Designing a minibinder against a bacterial phospholipase/carboxylesterase/thioesterase domain-containing protein

Target sequence: MTTKYKNTTWNNKKVIIGEPVFVNDKSANILIGFPGAESTAENMLVQSNRLKLDNTILIFPEGPVDANEGRWGWWKDGAEQPKSVEAFLDFTNQLIQAAYDHFKFSSSNRVSLWGFSQGGAASLVYALLGEQQIYKVASVCGFLPELPPVNSESASNTKILGIFGSNDEVVPSFLADYALEEMKTKGHLVESKETSQTHELNAENLNDVCIFFNS

Starting binder: MRELSEEREREAERLREELRRAIRDFYRKGFRSFFSSDEDARRRRRRELREMRRIYRELKRLLDLLRR

Folding the sequences together gives this model.
């Protein structure tokens, strides 16, 4: 199936939309692909080019934190991280609302998330603390940042695929595994897959992610 | 049987809280300090990471027992 890509702006931030030529608006899914830290929407689009997804509209946003040279991130490191994560949550609440407004979608349309590295972390964080119910999350080499105070209220039953690498020297495997355990504790439905990979997004990961979203 | 399971749950929650505090302190220093050229800083960061891994390993063991 052919997908048409379009650059647009929602809430004064660049968004790339990928819309299949044929889609059933009443049942279409939204899949948001969060770029990694210090990256762009175009880079995430390129990383996603193997995903052949059924009845799915692709959205590639850019984050609210300036990382210079036209690159962006989702939150700041250091002592400001919890507040920055709160801002990311608000940003993503508005992004999803903008998508629903743009496509005239309703609660019958589902939203799923995926990403690599900080983009994987962004996907997990939103499923954990965001306002909107998320259908599926795929996180590759993701993790959890320092979170703002967590209320006992939370969504559950999000289906989650977590892929991480035993040879990852950027995100130690136990931190990735811990993030997925926290998702399980929250009541999400988690499939964890540890591979021998380093900190990378590879063809096998994309194949697994594609199968996961089409299942 | 019930008492052992309740004891395991309490210990798991204690370890989870300890780990959350350690991860918080780790992130407040930033990932980049992990690769610092300062030998003392690198040694300190590695020690912190080893301790976090030890705590997580025990937490994971308890969670696996509780879930069967």
């Amino acid at each position: 199936m052919t997908t048409k890509y379009k650059n647009t702006t929602w809430n004064n931030k660049k968004v790339i939309i990928g819309e299949p030529v044929f889609v059933n608006d009443k049942s279409a899914n939204i899949l948001i692909g969060f770029p990694g830290a210090e990256s762009t929407a175009e880079n995430m689009l390129v990383q996603s080019n193997r995903l052949k997804l059924d009845n799915t509209i692709l959205i590639f946003p850019e984050g609210p934190v300036d990382a210079n040279e036209g690159r962006w991130g989702w939150w700041k490191d250091g002592a400001e991280q919890p507040k920055s994560v709160e801002a990311f949550l608000d940003f993503t609440n508005q992004l999803i609302q903008a998508a629903y407004d743009h496509f005239k979608f309703s609660s019958s349309n589902r939203v799923s998330l995926w990403g690599f590295s900080q983009g994987g972390a962004a996907s997990l964080v939103y499923a954990l603390l965001g306002e909107q119910q998320i259908y599926k999350v795929a996180s590759v080499c993701g993790f959890l940042p320092e979170l703002p105070p967590v209320n006992s209220e939370s969504a559950s039953n999000t289906k989650i695929l977590g892929i991480f690498g035993s040879n990852d020297e950027v995100v130690p495997s136990f931190l990735a595994d811990y993030a997925l355990e926290e998702m399980k504790t929250k009541g999400h439905l988690v499939e964890s897959k540890e591979t021998s990979q380093t900190h990378e997004l590879n063809a096998e990961n994309l194949n697994d992610v594609c199968i996961f979203f089409n299942s | 049987m019930r008492e052992l399971s309740e004891e395991r749950e309490r210990e798991a929650e204690r370890l989870r809280e300890e780990l959350r505090r350690a991860i918080r302190d780790f992130y407040r220093k930033g990932f980049r300090s992990f690769f610092s050229s300062d030998e003392d800083a690198r040694r300190r960061r590695r020690r912190e990471l080893r301790e976090m891994r030890r705590i997580y390993r025990e937490l994971k063991r308890l969670l696996d027992l509780l879930r069967r």

The structures and binding effects described here all come from computation, and none is an experimental observation.

Step 1. What do R53I and Y56H do to the starting binder, the first parent sequence? In its second helix, R53 rests on the target's F174, while Y56 lies against F174, D177, Y178 and E181 and hydrogen-bonds to D177.

Result: Predicted binding is reduced. I53 still touches F174, but the smaller H56 no longer reaches E181. Binder R67 gains a hydrogen bond to T185, while binder K60 loses its salt bridge to E181. Thinner contact there may explain the drop.

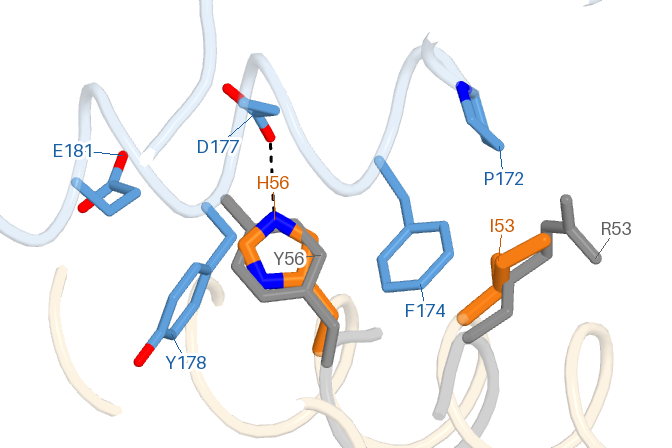
Y56H and R53I near target F174, D177 and Y178, with old side chains gray, new ones orange and target residues blue. Each close-up shows one of several predicted models, with close polar atoms joined by dashes; some don't hold up in repeat predictions, and the text doesn't count them.

Step 2. How do R16M and L63I fare? R16, in the first helix, forms a salt bridge with the target's E182 and a hydrogen bond with T185. L63, in the second, only grazes E181.

Result: Computed binding goes down. M16 merely brushes Y178, and I63 has no lasting contact. Binder Y27 and R28 rearrange their contacts, and K60 leaves E181. Methionine cannot replace arginine's polar bonds, a likely cost.

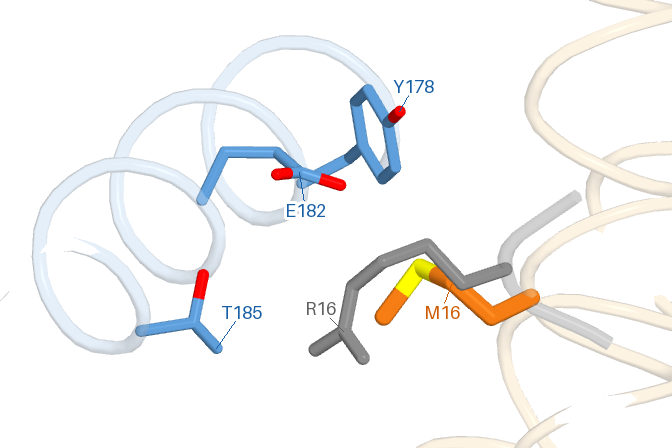
R16M beside target Y178, E182 and T185.

Step 3. What follows from R53P and R67E? R53 touches the target's F174. R67, near the binder's end, pairs with E181 and lies against the like-charged K184.

Result: The variant comes out far behind in the prediction, with no reliable bound arrangement. Proline probably disrupts the second helix, and E67 could be repelled by E181.

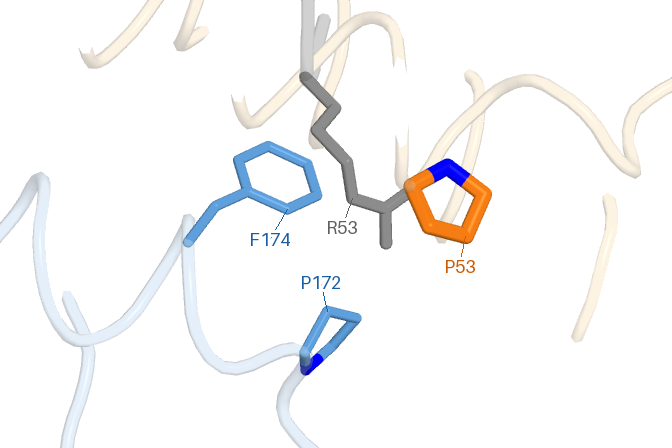
R53P near target P172 and F174, with the variant overlaid on the parent's pose.

Step 4. What is the effect of R28E with L63K? R28, in the first helix, touches the target's G78 and forms a salt bridge with E146. L63 is just within reach of E181.

Result: The pair is expected to hurt. E28 keeps only G78, K63 still only skims E181, and binder K60 loses its hold on that glutamate. The charge reversal plausibly turns attraction to E146 into repulsion.

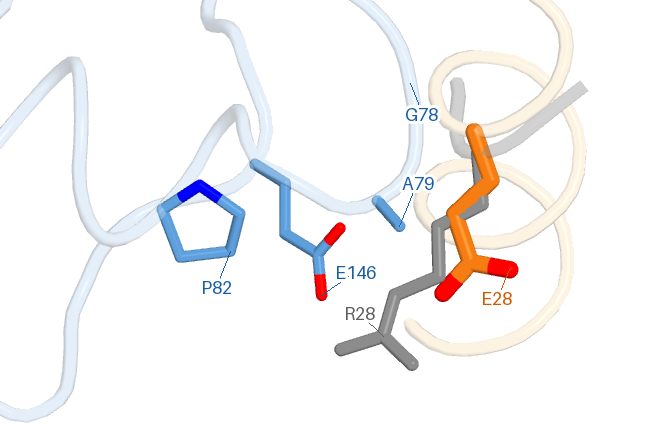
R28E among target G78, A79, P82 and E146.

Step 5. How do L19H and L49M compare with the parent sequence? L19, in the first helix, sits on the target's Y178. L49, in the second, covers P172 and F174.

Result: They come out behind in the prediction. H19 reaches F174 as well as Y178, while M49 keeps only P172. A polar histidine may suit this hydrophobic patch poorly, or the lost packing at position 49 may matter.

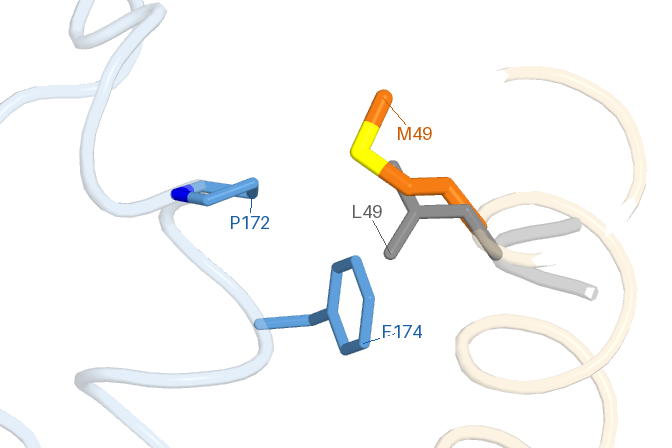
L49M next to target P172 and F174.

Step 6. What happens with I23M and R67H? I23, in the first helix, nestles against the target's L175 and Y178, and R67 contacts E181 and K184.

Result: Predicted binding is essentially unchanged, and the parent sequence stays. M23 makes the same hydrophobic contacts, while H67 has no stable partner. R67 seems dispensable, perhaps because repulsion from K184 offsets its salt bridge.

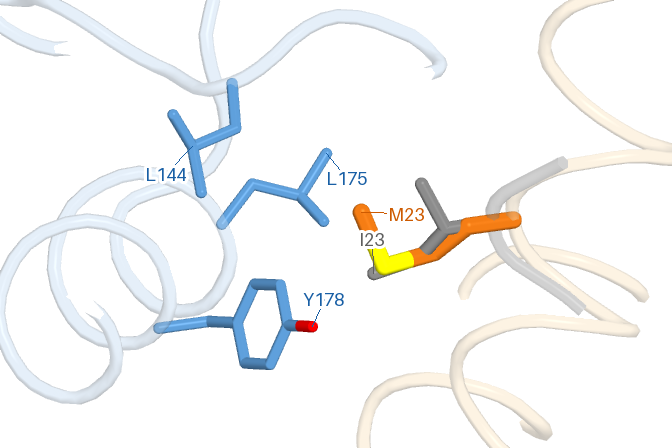
I23M facing target L144, L175 and Y178.

Step 7. What do R53E and Y56F bring? R53 leans on the target's F174, and Y56 spans F174, D177, Y178 and E181, hydrogen-bonding to D177.

Result: Predicted binding is improved, and this variant becomes the parent sequence. E53 still touches F174. F56 gives up the hydrogen bonding but keeps all the packing, and binder R57 forms a salt bridge with D177. The ring apparently matters more than its hydroxyl, though the two mutations' effects cannot be separated.

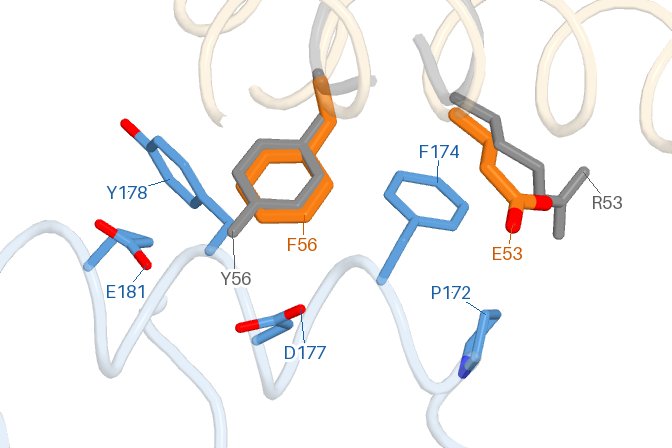
Y56F and R53E along target F174, D177, Y178 and E181.

Step 8. How does the binder respond to E53K and R67F? E53 touches the target's F174, while R67 pairs with E181 and borders K184.

Result: Computed binding goes down sharply. K53 stays on F174, but F67 finds no steady partner. Binder F56 and K60 stop packing against E181, and R57 loses its bridge to D177. Since H67 was tolerated, losing the arginine seems an insufficient explanation. The bulky ring or the charge reversal at position 53 may unsettle the helix.

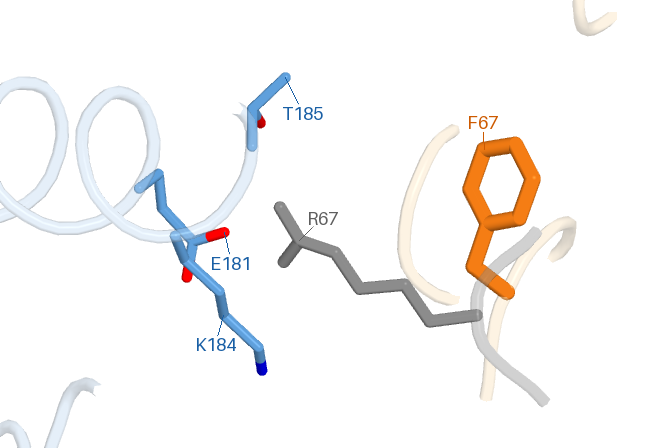
R67F near target E181, K184 and T185.

Step 9. What comes of R24K and R50A? R24, in the first helix, lies against the target's E146. R50, in the second, has no regular target contact.

Result: The prediction barely moves, so the parent sequence is kept. K24 still meets E146, and A50 stays out of the interface. Lysine preserves a long, positive side chain beside the glutamate, which probably suffices here.

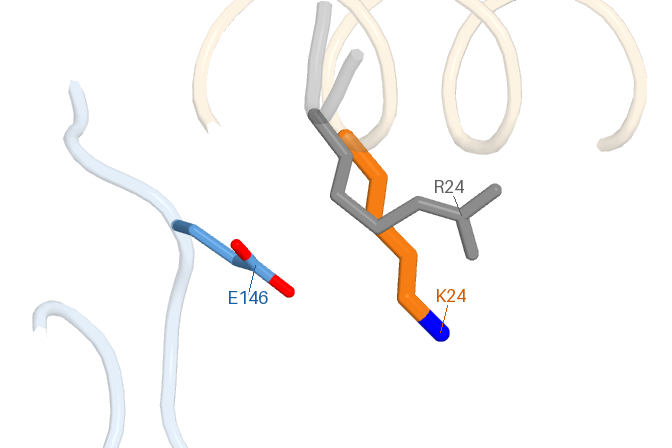
R24K beside target E146.

Step 10. What about R24F and R67Y? R24 adjoins the target's E146, and R67 reaches E181 and K184.

Result: Predicted binding is greatly reduced. F24 touches E146 but offers no complementary charge. Y67 makes no lasting contact, and binder K60 loses its salt bridge to E181. Both rings may be poorly suited to these charged surroundings.

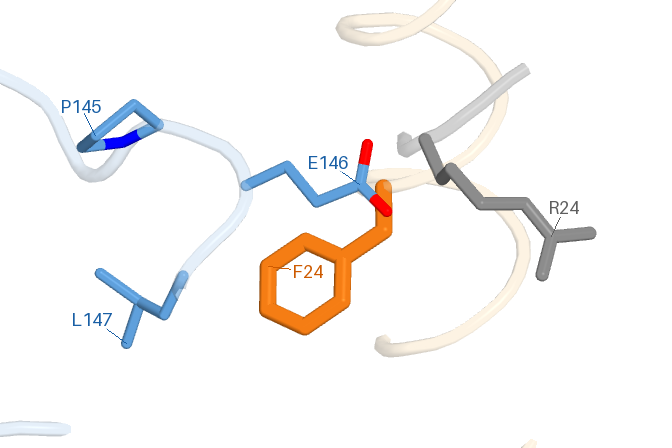
R24F near target P145, E146 and L147.

Step 11. Do Y27H and E39P make a difference? Y27, in the first helix, hydrogen-bonds to the backbone of the target's L144 and packs against L144 and P145. E39, in the second, sits outside the interface.

Result: Computed binding stays about level, and neither mutation is kept. H27 preserves the hydrogen bond and touches Q81, F143 and P145, while binder F26 settles onto L175. P39 makes no steady contact. Histidine seems able to stand in as a hydrogen-bonding ring here.

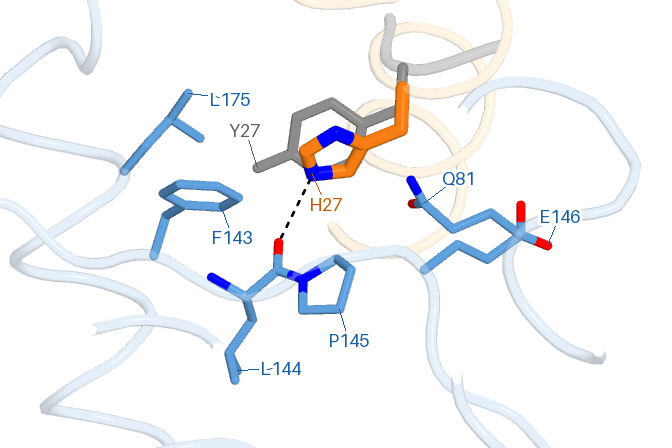
Y27H among target Q81, F143, L144 and P145.

Step 12. Where do F26R and E53P lead? F26, in the first helix, lightly brushes the target's L175, and E53 rests on F174.

Result: The pair is expected to hurt badly, and no dependable complex emerges. As in step 3, proline at position 53 probably breaks the helix. Placing a charge near the hydrophobic L175 could add to the damage.

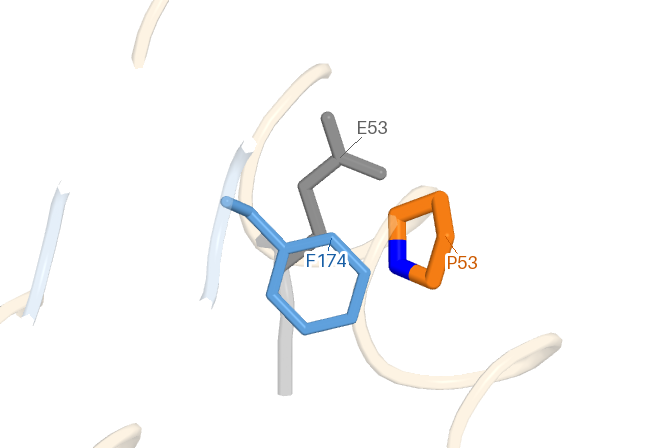
E53P beside target F174.

Step 13. How do R20L and Y27S perform? R20, in the first helix, forms a salt bridge with the target's E182. Y27 bonds to the L144 backbone and packs on that loop.

Result: This variant falls behind in the prediction. L20 trades the salt bridge for contact with Y178, and S27 only grazes G78. Binder R57 loses D177 and R16 approaches the like-charged K186, although R67 gains a hydrogen bond to T185. Serine is probably too short to replace the ring, and leucine cannot pair with E182.

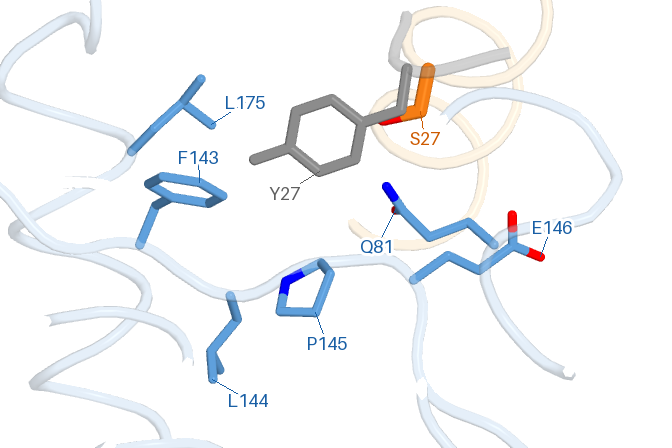
Y27S near target F143, L144 and P145.

Step 14. What changes with L19F and R32M? L19 touches the target's Y178. R32, in the loop between the binder's helices, has no steady target contact in the parent sequence.

Result: Computed binding goes up, making this the new parent sequence. F19 spreads across F174, L175 and Y178, and M32 tucks against F143, V171 and L175. Wider hydrophobic coverage likely outweighs the loss of binder R57's bridge to D177, though each mutation's share is unknown.

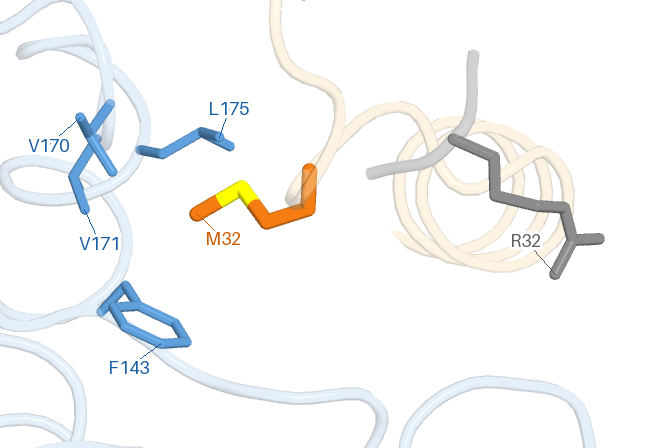
R32M by target F143, V171 and L175, with the old binder overlaid on the new pose.

Step 15. What do Y27H and R28G do in this setting? Y27 bonds to the backbone of the target's L144 and touches P145, and R28 pairs with E146.

Result: Predicted binding drops steeply. H27 keeps both contacts and adds Q81 and E146, but G28 only skims G78 and A79. Binder I23 loses L175, and M32 loses V171. Glycine removes the salt bridge and may loosen the helix, disturbing the packing nearby.

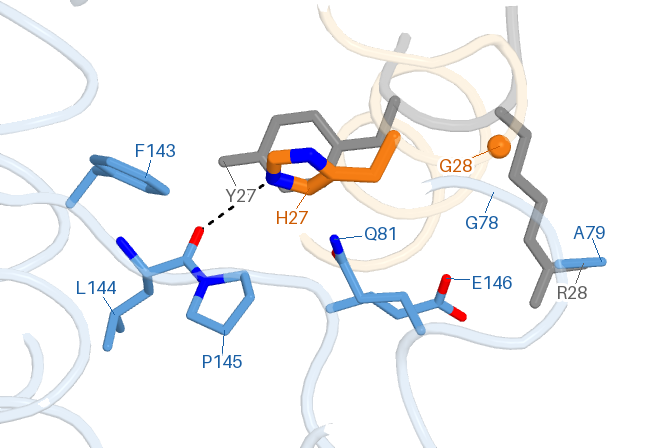
Y27H and R28G near target G78, A79, L144, P145 and E146.

Step 16. How do R24K and Y27H work together? R24 lies against the target's E146, while Y27 engages the L144 backbone and P145.

Result: The combination is expected to hurt, although each mutation appeared earlier in a neutral pair. K24 and H27 retain their predecessors' contacts, so the contacts do not explain the loss.

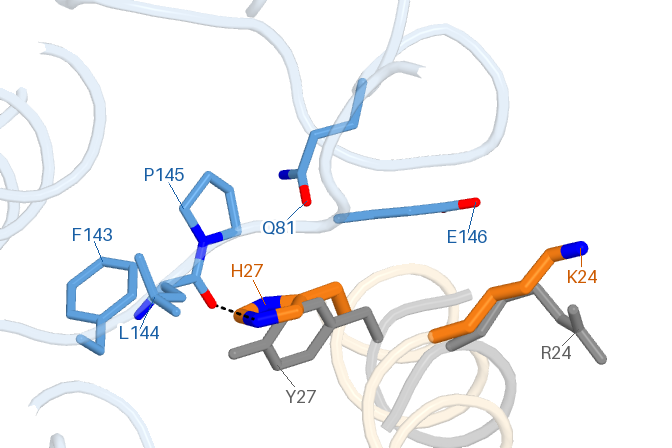
Y27H and R24K beside target L144, P145 and E146.

The best design is the one from step 14. It carries L19F, R32M, R53E and Y56F, and its predicted binding is far better than the starting binder's.

Final binder: MRELSEEREREAERLREEFRRAIRDFYRKGFMSFFSSDEDARRRRRRELREMERIFRELKRLLDLLRR

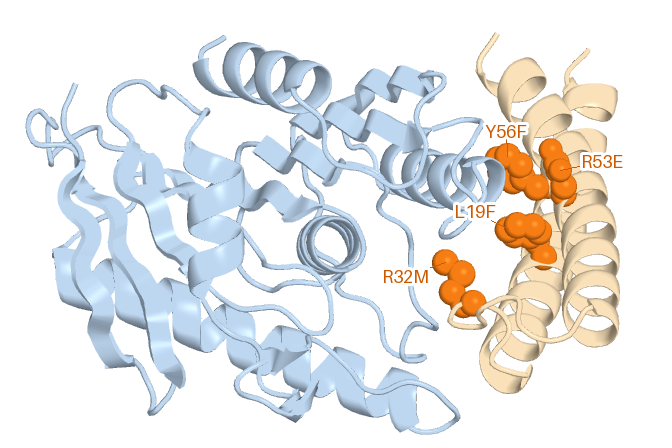
The whole final complex, with the target pale blue, the binder pale orange and the side chains that differ from the start as orange spheres.

The predictions favor broad hydrophobic coverage of the target's F174, L175 and Y178, extending to F143, V171 and P172. The binder supplies this with phenylalanine at 19 and 56, methionine at 32 and 52, leucine at 49, and isoleucine or methionine at 23. Glutamate at 53 accompanies the better designs, though its own contribution is unclear.

Around that patch, the predictions favor positive side chains facing the target's acids: R16 and R20 toward E182, R24 and R28 toward E146, and K60 toward D177 and E181. Position 27 suits a ring that can hydrogen-bond to the L144 backbone, with tyrosine the safer choice.

They disfavor proline at 53, removing the positive charge at 16, 20, 24 or 28, histidine at 19 or 56, and phenylalanine or tyrosine at 67. Because every mutation was made with a partner, these preferences remain inferences from pairs.